Biochemist: The target is a HAD-superfamily subfamily IIA hydrolase-like protein from Alteromonadales.

Target sequence: MKIINGLKDIINDFDTFILDQWGVLHNGGEAFPEAIQALQFLKEHNKKVVILSNSGNTGKFSHTRLQDSGISRALYLDVLTSGEHMRHNFNSGKFKALGKNALFFSWDEDASVLEDCGLTESAIQDASFILCCGVARGDLSHYTNDLKLAYQRNLELVVSNPDLVAMNPDGSLKICPGSIAKAYQEMGGIVHWHGKPQSDIYKMCNELVGGWDRAIAVGDSLEHDIAGANGASISSLFITSGIHSTEISDQKSIVNLCNTFSVKPSYCTDWFKD

Starting binder: MQQFLDLFKSWNAVQKRSFVSMFRPRYQRLLKKLANGDAESDEEEETDREFVDLYDEVFEIAERDAQ

A model of the two together, with the target as the first chain:
Amino acid sequence: MKIINGLKDIINDFDTFILDQWGVLHNGGEAFPEAIQALQFLKEHNKKVVILSNSGNTGKFSHTRLQDSGISRALYLDVLTSGEHMRHNFNSGKFKALGKNALFFSWDEDASVLEDCGLTESAIQDASFILCCGVARGDLSHYTNDLKLAYQRNLELVVSNPDLVAMNPDGSLKICPGSIAKAYQEMGGIVHWHGKPQSDIYKMCNELVGGWDRAIAVGDSLEHDIAGANGASISSLFITSGIHSTEISDQKSIVNLCNTFSVKPSYCTDWFKD
Amino acid sequence: MQQFLDLFKSWNAVQKRSFVSMFRPRYQRLLKKLANGDAESDEEEETDREFVDLYDEVFEIAERDAQ
């Protein structure tokens, strides 16, 4: 692992940059000024940039979110989400054997994902699989009976977002689709995961850019961004100012964290910057 | 609160550590807030204390599992 001062130190070694959104480009508001400068630097050096996010949302929603944060569409080739990864897998036929009748878990009554994937919502007794895209009910106990029945019927589960929990705006914790999927997997159920660190989402990134010679993944999450890069056999730039920042004081603490997560970044730096 | 602890105990070591990392900044802010007496109400103070107590326990669990 090499500590670098910015993208200038590695710019000639890579043709493709796969960037996390949260903690790298912004934290929910305006994009970091350094991140905009870094994106402009990559564009000036003719680098391919794909933004890769563990969101259940569509690419269209994500483009709008990026534009609202101040990131021009001209600064990146595309955005790929775990939700689009899942949609691709349905539309390419990967899940054809699961049938089309989904027991559907969603955040809202928005069923657009069913239409996008060519699926029909069904009750547990008629469903051929579980489609887990959101958690409308507040805790796991509301899903226990459905999961038990689905398991007895040997239904498989497809999950759009691997996150286990998130924070509501009021400071309370909420469970995410990954928590339902994990519970089903622990019962012995078969789960099809999407997003980082799944290797096939990086395969999609490779296809989006028309094939790379050398790619680097940039992110602040050891569990998702660095583990994903390691699993895809591509280089990685660990951003230390993100979710692990309060546990990092020096290079030794970075190495200790990486060992805890069983990952090996290629490079690390404080912020995404040129 | 106990329902969350039961869920947390079921996670693997990497998942536990990721949670600890993600919420440590909030934990540190609430410790400072409680030390300064900055809560706007008794109810808010109790909620803040509950989060701090939860974090202390999940941190201990995550440290134990990392060994």

Structural biologist: All structures and binding effects here are computed, so they are plausible estimates rather than measurements.

Biochemist: The first candidate is F51Y, in helix 3, where the binder's Phe51 rests against target Met167. What happens?

Structural biologist: Predicted binding is improved, and this becomes the parent for subsequent changes. Tyr51 only grazes target Ser172 and Leu173, but binder Phe4 gains contact with target Ile175, and binder Leu7 with target Ser179 and Ala183. The benefit may be indirect.

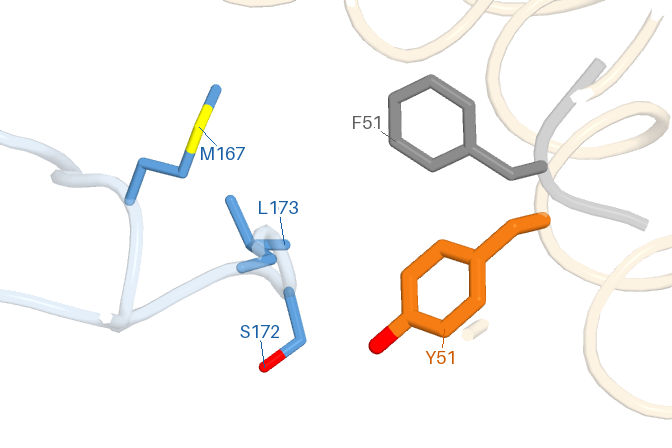
F51Y, with the old side chain gray, the new one orange, and target Met167, Ser172 and Leu173 blue. The close-ups each come from a single predicted structure, whose polar contacts are dashed; the text follows the consensus of the predictions, so the two can differ.

Biochemist: In helix 2, binder Ser21 touches target Ile243 and hydrogen-bonds to His244 and Glu247. What about S21D?

Structural biologist: It is predicted to be strongly deleterious. The binder has no reliable placement, but aspartate would plausibly repel target Glu247, to which serine can donate a hydrogen bond.

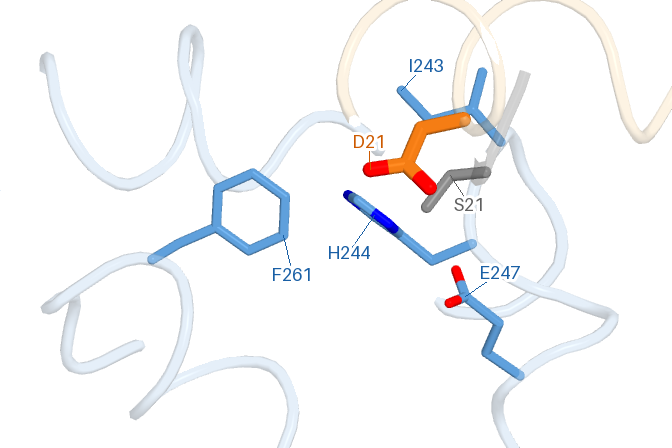
S21D beside target Ile243, His244 and Glu247.

Biochemist: Nearby, binder Ser18 hydrogen-bonds to target Glu223. How does S18M fare?

Structural biologist: This candidate is predicted to bind worse, and its docking is uncertain. Losing the hydroxyl that makes that bond is a likely cause.

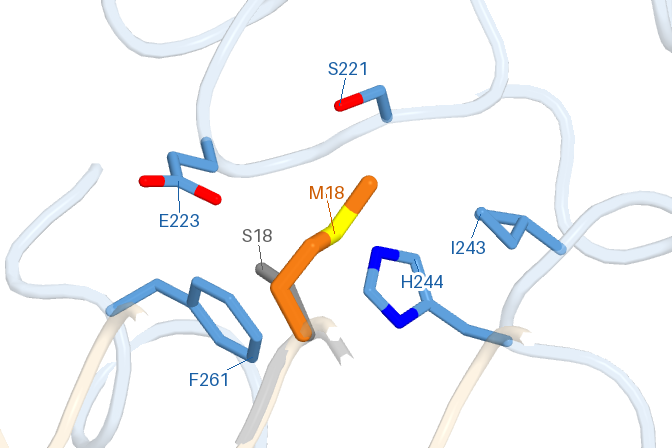
S18M near target Ser221, Glu223 and Phe261.

Biochemist: And M22G? The binder's Met22, also in helix 2, lies against target Ala166 and Ile243.

Structural biologist: Predicted binding is greatly reduced, with no trustworthy arrangement to inspect. Glycine probably removes a nonpolar bridge between two parts of the target, and may loosen the helix.

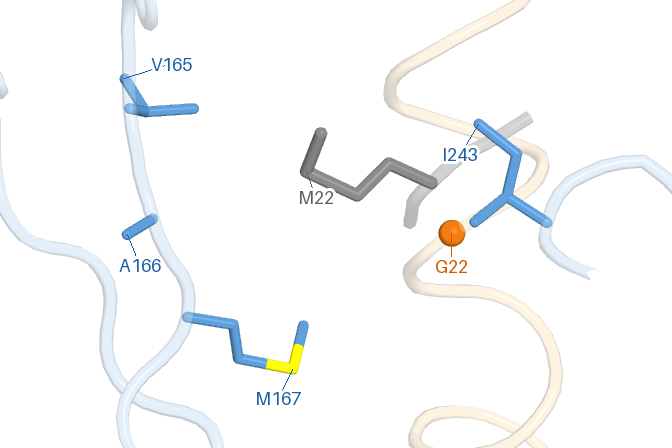
M22G with target Ala166 and Ile243.

Biochemist: In helix 1, binder Phe4 contacts target Val165, Leu173 and Ile175. What does F4Y do?

Structural biologist: It is predicted to be beneficial and joins the parent. Tyr4 keeps those contacts and hydrogen-bonds to the backbone of target Leu173, which may anchor the ring. Binder Gln3 also gains hydrogen bonds to the backbone of target Gly138 and Leu140, while binder Leu7 and Ser10 lose contacts.

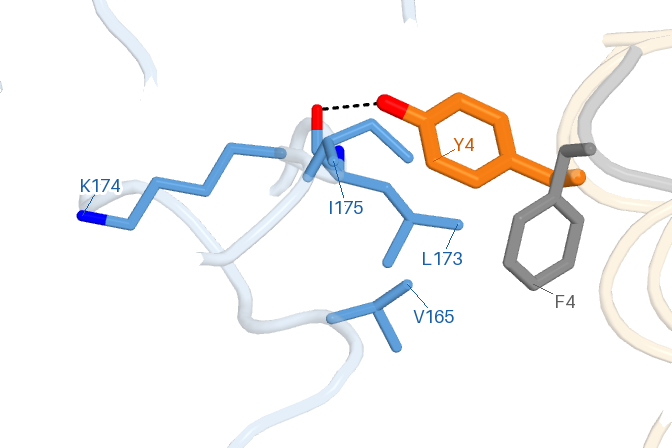
F4Y against target Val165, Leu173 and Ile175.

Biochemist: S18Y puts a ring where the binder's serine bonds to target Glu223. What is the result?

Structural biologist: It is predicted to bind more weakly than the parent. Tyr18 touches target Glu223, His224 and Ile243, but the hydrogen bond is gone. Its hydroxyl presumably reaches too far to substitute for serine's.

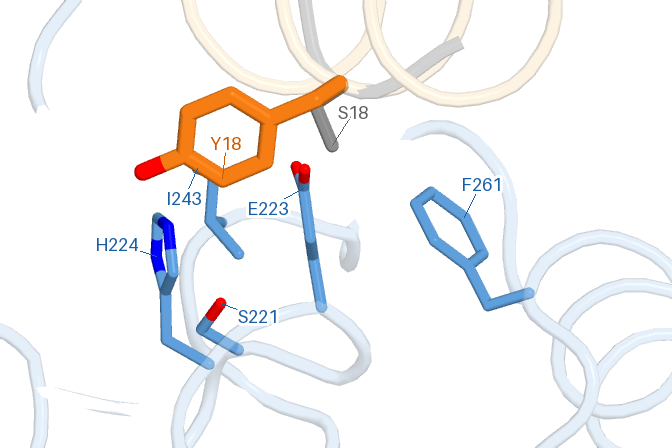
S18Y among target Glu223, His224 and Ile243.

Biochemist: Binder Arg17, in helix 2, forms a salt bridge with target Glu247 and touches Thr260 and Phe261. What about R17A?

Structural biologist: The candidate is predicted to bind more tightly and becomes the parent. Ala17 retains only the contact with target Phe261, so the contacts don't explain the gain. Alanine's preference for helices might contribute.

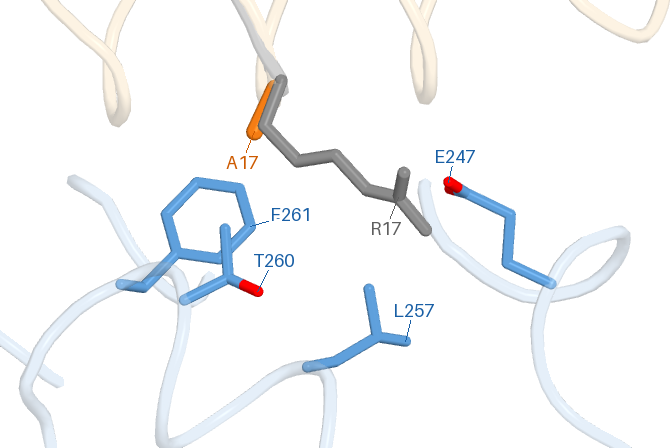
R17A with target Glu247, Thr260 and Phe261.

Biochemist: Further along that helix, binder Arg24 pairs with target Glu247. How does R24E compare?

Structural biologist: Predicted binding is reduced. Glu24 merely brushes target Thr246 and Glu247, and the charge reversal probably costs a useful attraction.

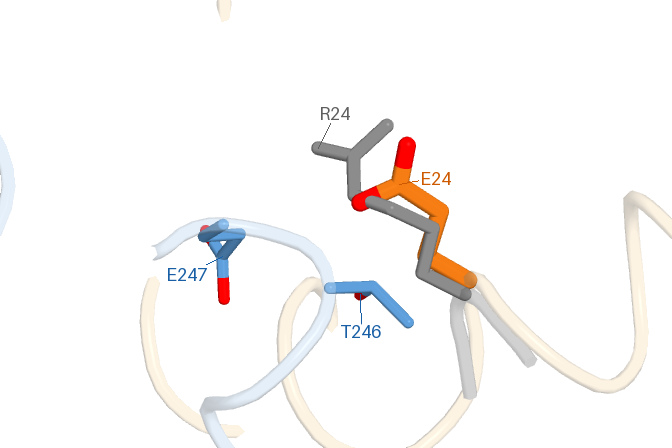
R24E beside target Thr246 and Glu247.

Biochemist: What if S18D replaces the binder serine that bonds to target Glu223?

Structural biologist: It is predicted to bind far worse. Asp18 sits against target Glu223 and Phe261, bringing two negative charges together. Repulsion on top of the lost bond could explain why it fares worse than methionine or tyrosine.

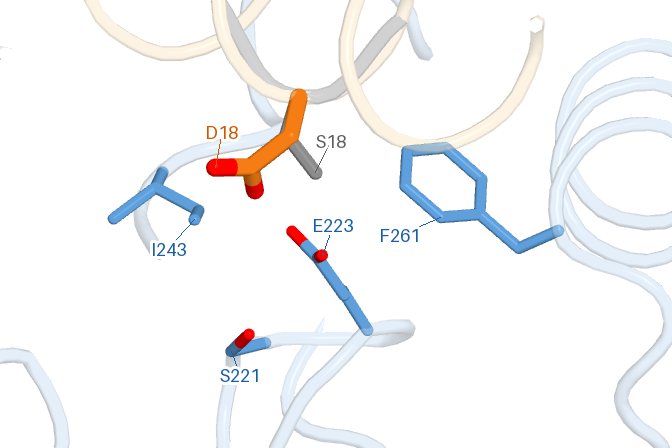
S18D near target Glu223 and Phe261.

Biochemist: In the current parent, Tyr51 lies against target Ser172 and Leu173 and hydrogen-bonds to the latter's backbone. What does Y51K do?

Structural biologist: Predicted binding is sharply reduced, and no dependable binding mode emerges. Flexible, charged lysine seems a poor substitute for either aromatic ring beside this target strand.

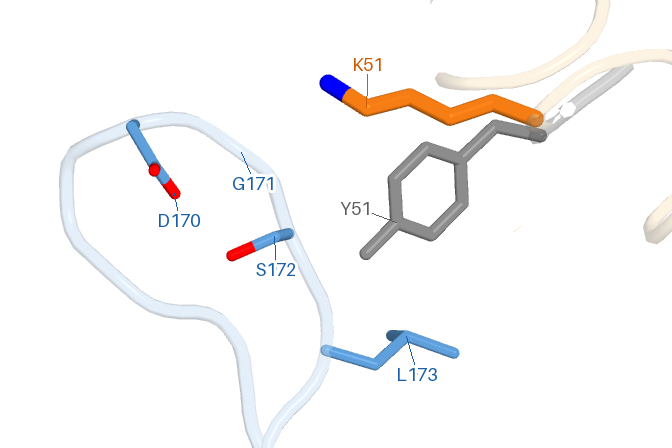
Y51K with target Ser172 and Leu173.

Biochemist: Binder Pro25, in helix 2, lightly touches target Thr246. And P25G?

Structural biologist: It is predicted to be roughly neutral, so the parent keeps proline. Gly25 has no persistent target contact, and binder Phe19 and Phe23 lose touch with target Val165 and Ala166, respectively. Proline apparently adds little.

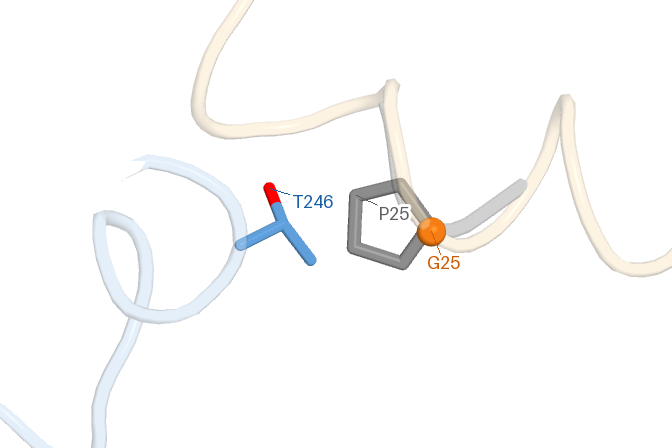
P25G beside target Thr246.

Biochemist: F23V shrinks a helix 2 binder residue that contacts target Ala166, Met167 and Leu173. How does that go?

Structural biologist: It is predicted to bind better, and the change is carried forward. Val23 touches only target Met167, while binder Phe19 gains target Leu173, and binder Met22 gains target Val165 and Ala166. The smaller side chain may let its neighbours settle closer.

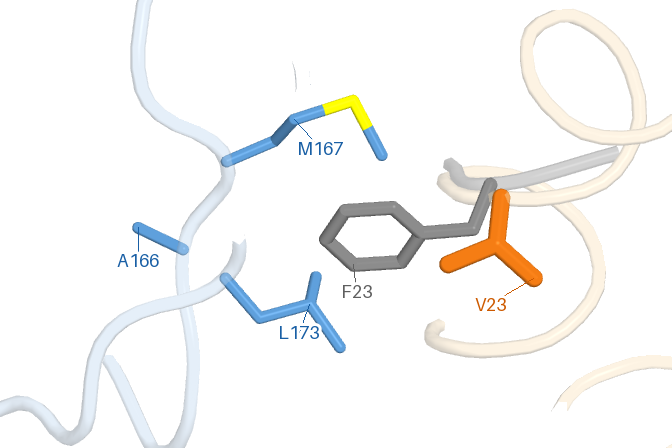
F23V against target Ala166, Met167 and Leu173.

Biochemist: Trp11, in a binder loop, meets target Leu164, Val165 and Lys182. What about W11F?

Structural biologist: Predicted binding is essentially unchanged, and tryptophan stays. Phe11 keeps only target Leu164, but binder Ser10 now hydrogen-bonds to target Lys182, and binder Leu7 touches target Ser179, possibly compensating.

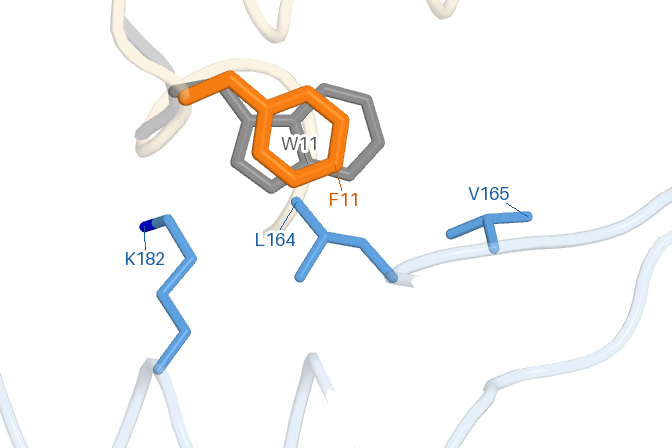
W11F with target Leu164, Val165 and Lys182.

Biochemist: In helix 3, binder Tyr55 leans on target Leu173. What follows from Y55K?

Structural biologist: The change is predicted to be highly deleterious. Lys55 makes no lasting target contact. Binder Arg24 also loses its salt bridge to target Glu247, while binder Arg26 and Tyr51 lose target Met167 and Ser172, respectively. The ring may therefore help position both helices.

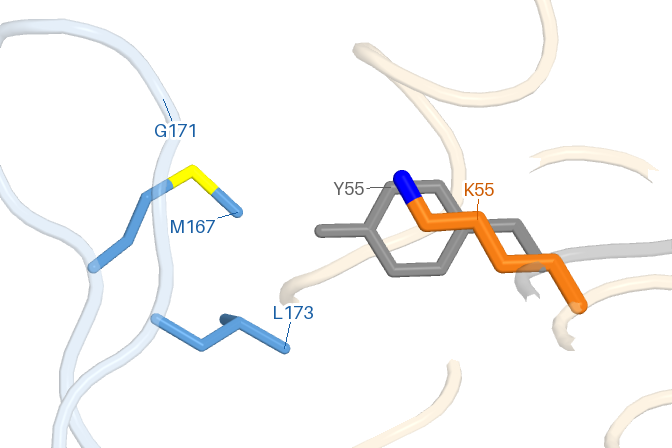
Y55K near target Met167, Gly171 and Leu173.

Biochemist: Which candidate is best overall?

Structural biologist: The one carrying F4Y/R17A/F23V/F51Y. It is predicted to bind far better than the starting binder, with a confidently modelled interface.

Its sequence: MQQYLDLFKSWNAVQKASFVSMVRPRYQRLLKKLANGDAESDEEEETDREYVDLYDEVFEIAERDAQ

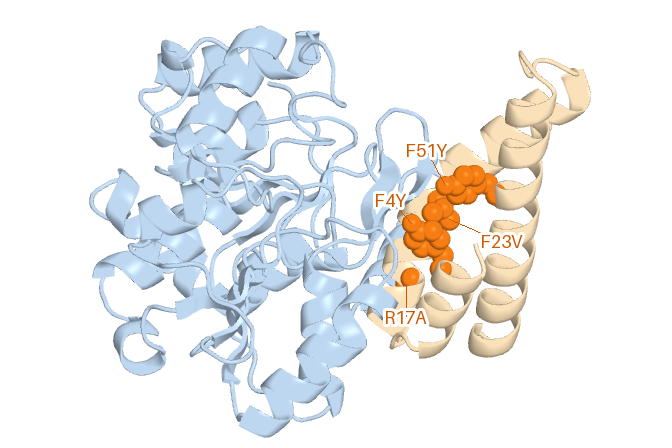
The final complex, with the target pale blue, the binder pale orange, and the F4Y/R17A/F23V/F51Y side chains as orange spheres.

Biochemist: So what does this target want from a binder?

Structural biologist: The predictions favor nonpolar cover over target Leu164 to Met167 and Leu173, supplied by binder Trp11, Phe19, Met22, Val23 and Tyr55. Tyrosines at binder positions 4 and 51 combine packing with hydrogen bonds to the target backbone. Bigger is not always preferred: alanine beats arginine at binder position 17, valine beats phenylalanine at 23, and phenylalanine is tolerated at 11.

Facing the target's acidic Glu223 and Glu247, they favor small hydrogen-bond donors, binder Ser18 and Ser21, along with the positive Arg24. They argue against acidic residues at those three binder positions, bulk at 18, glycine at 22, and lysine in place of the rings at 51 and 55.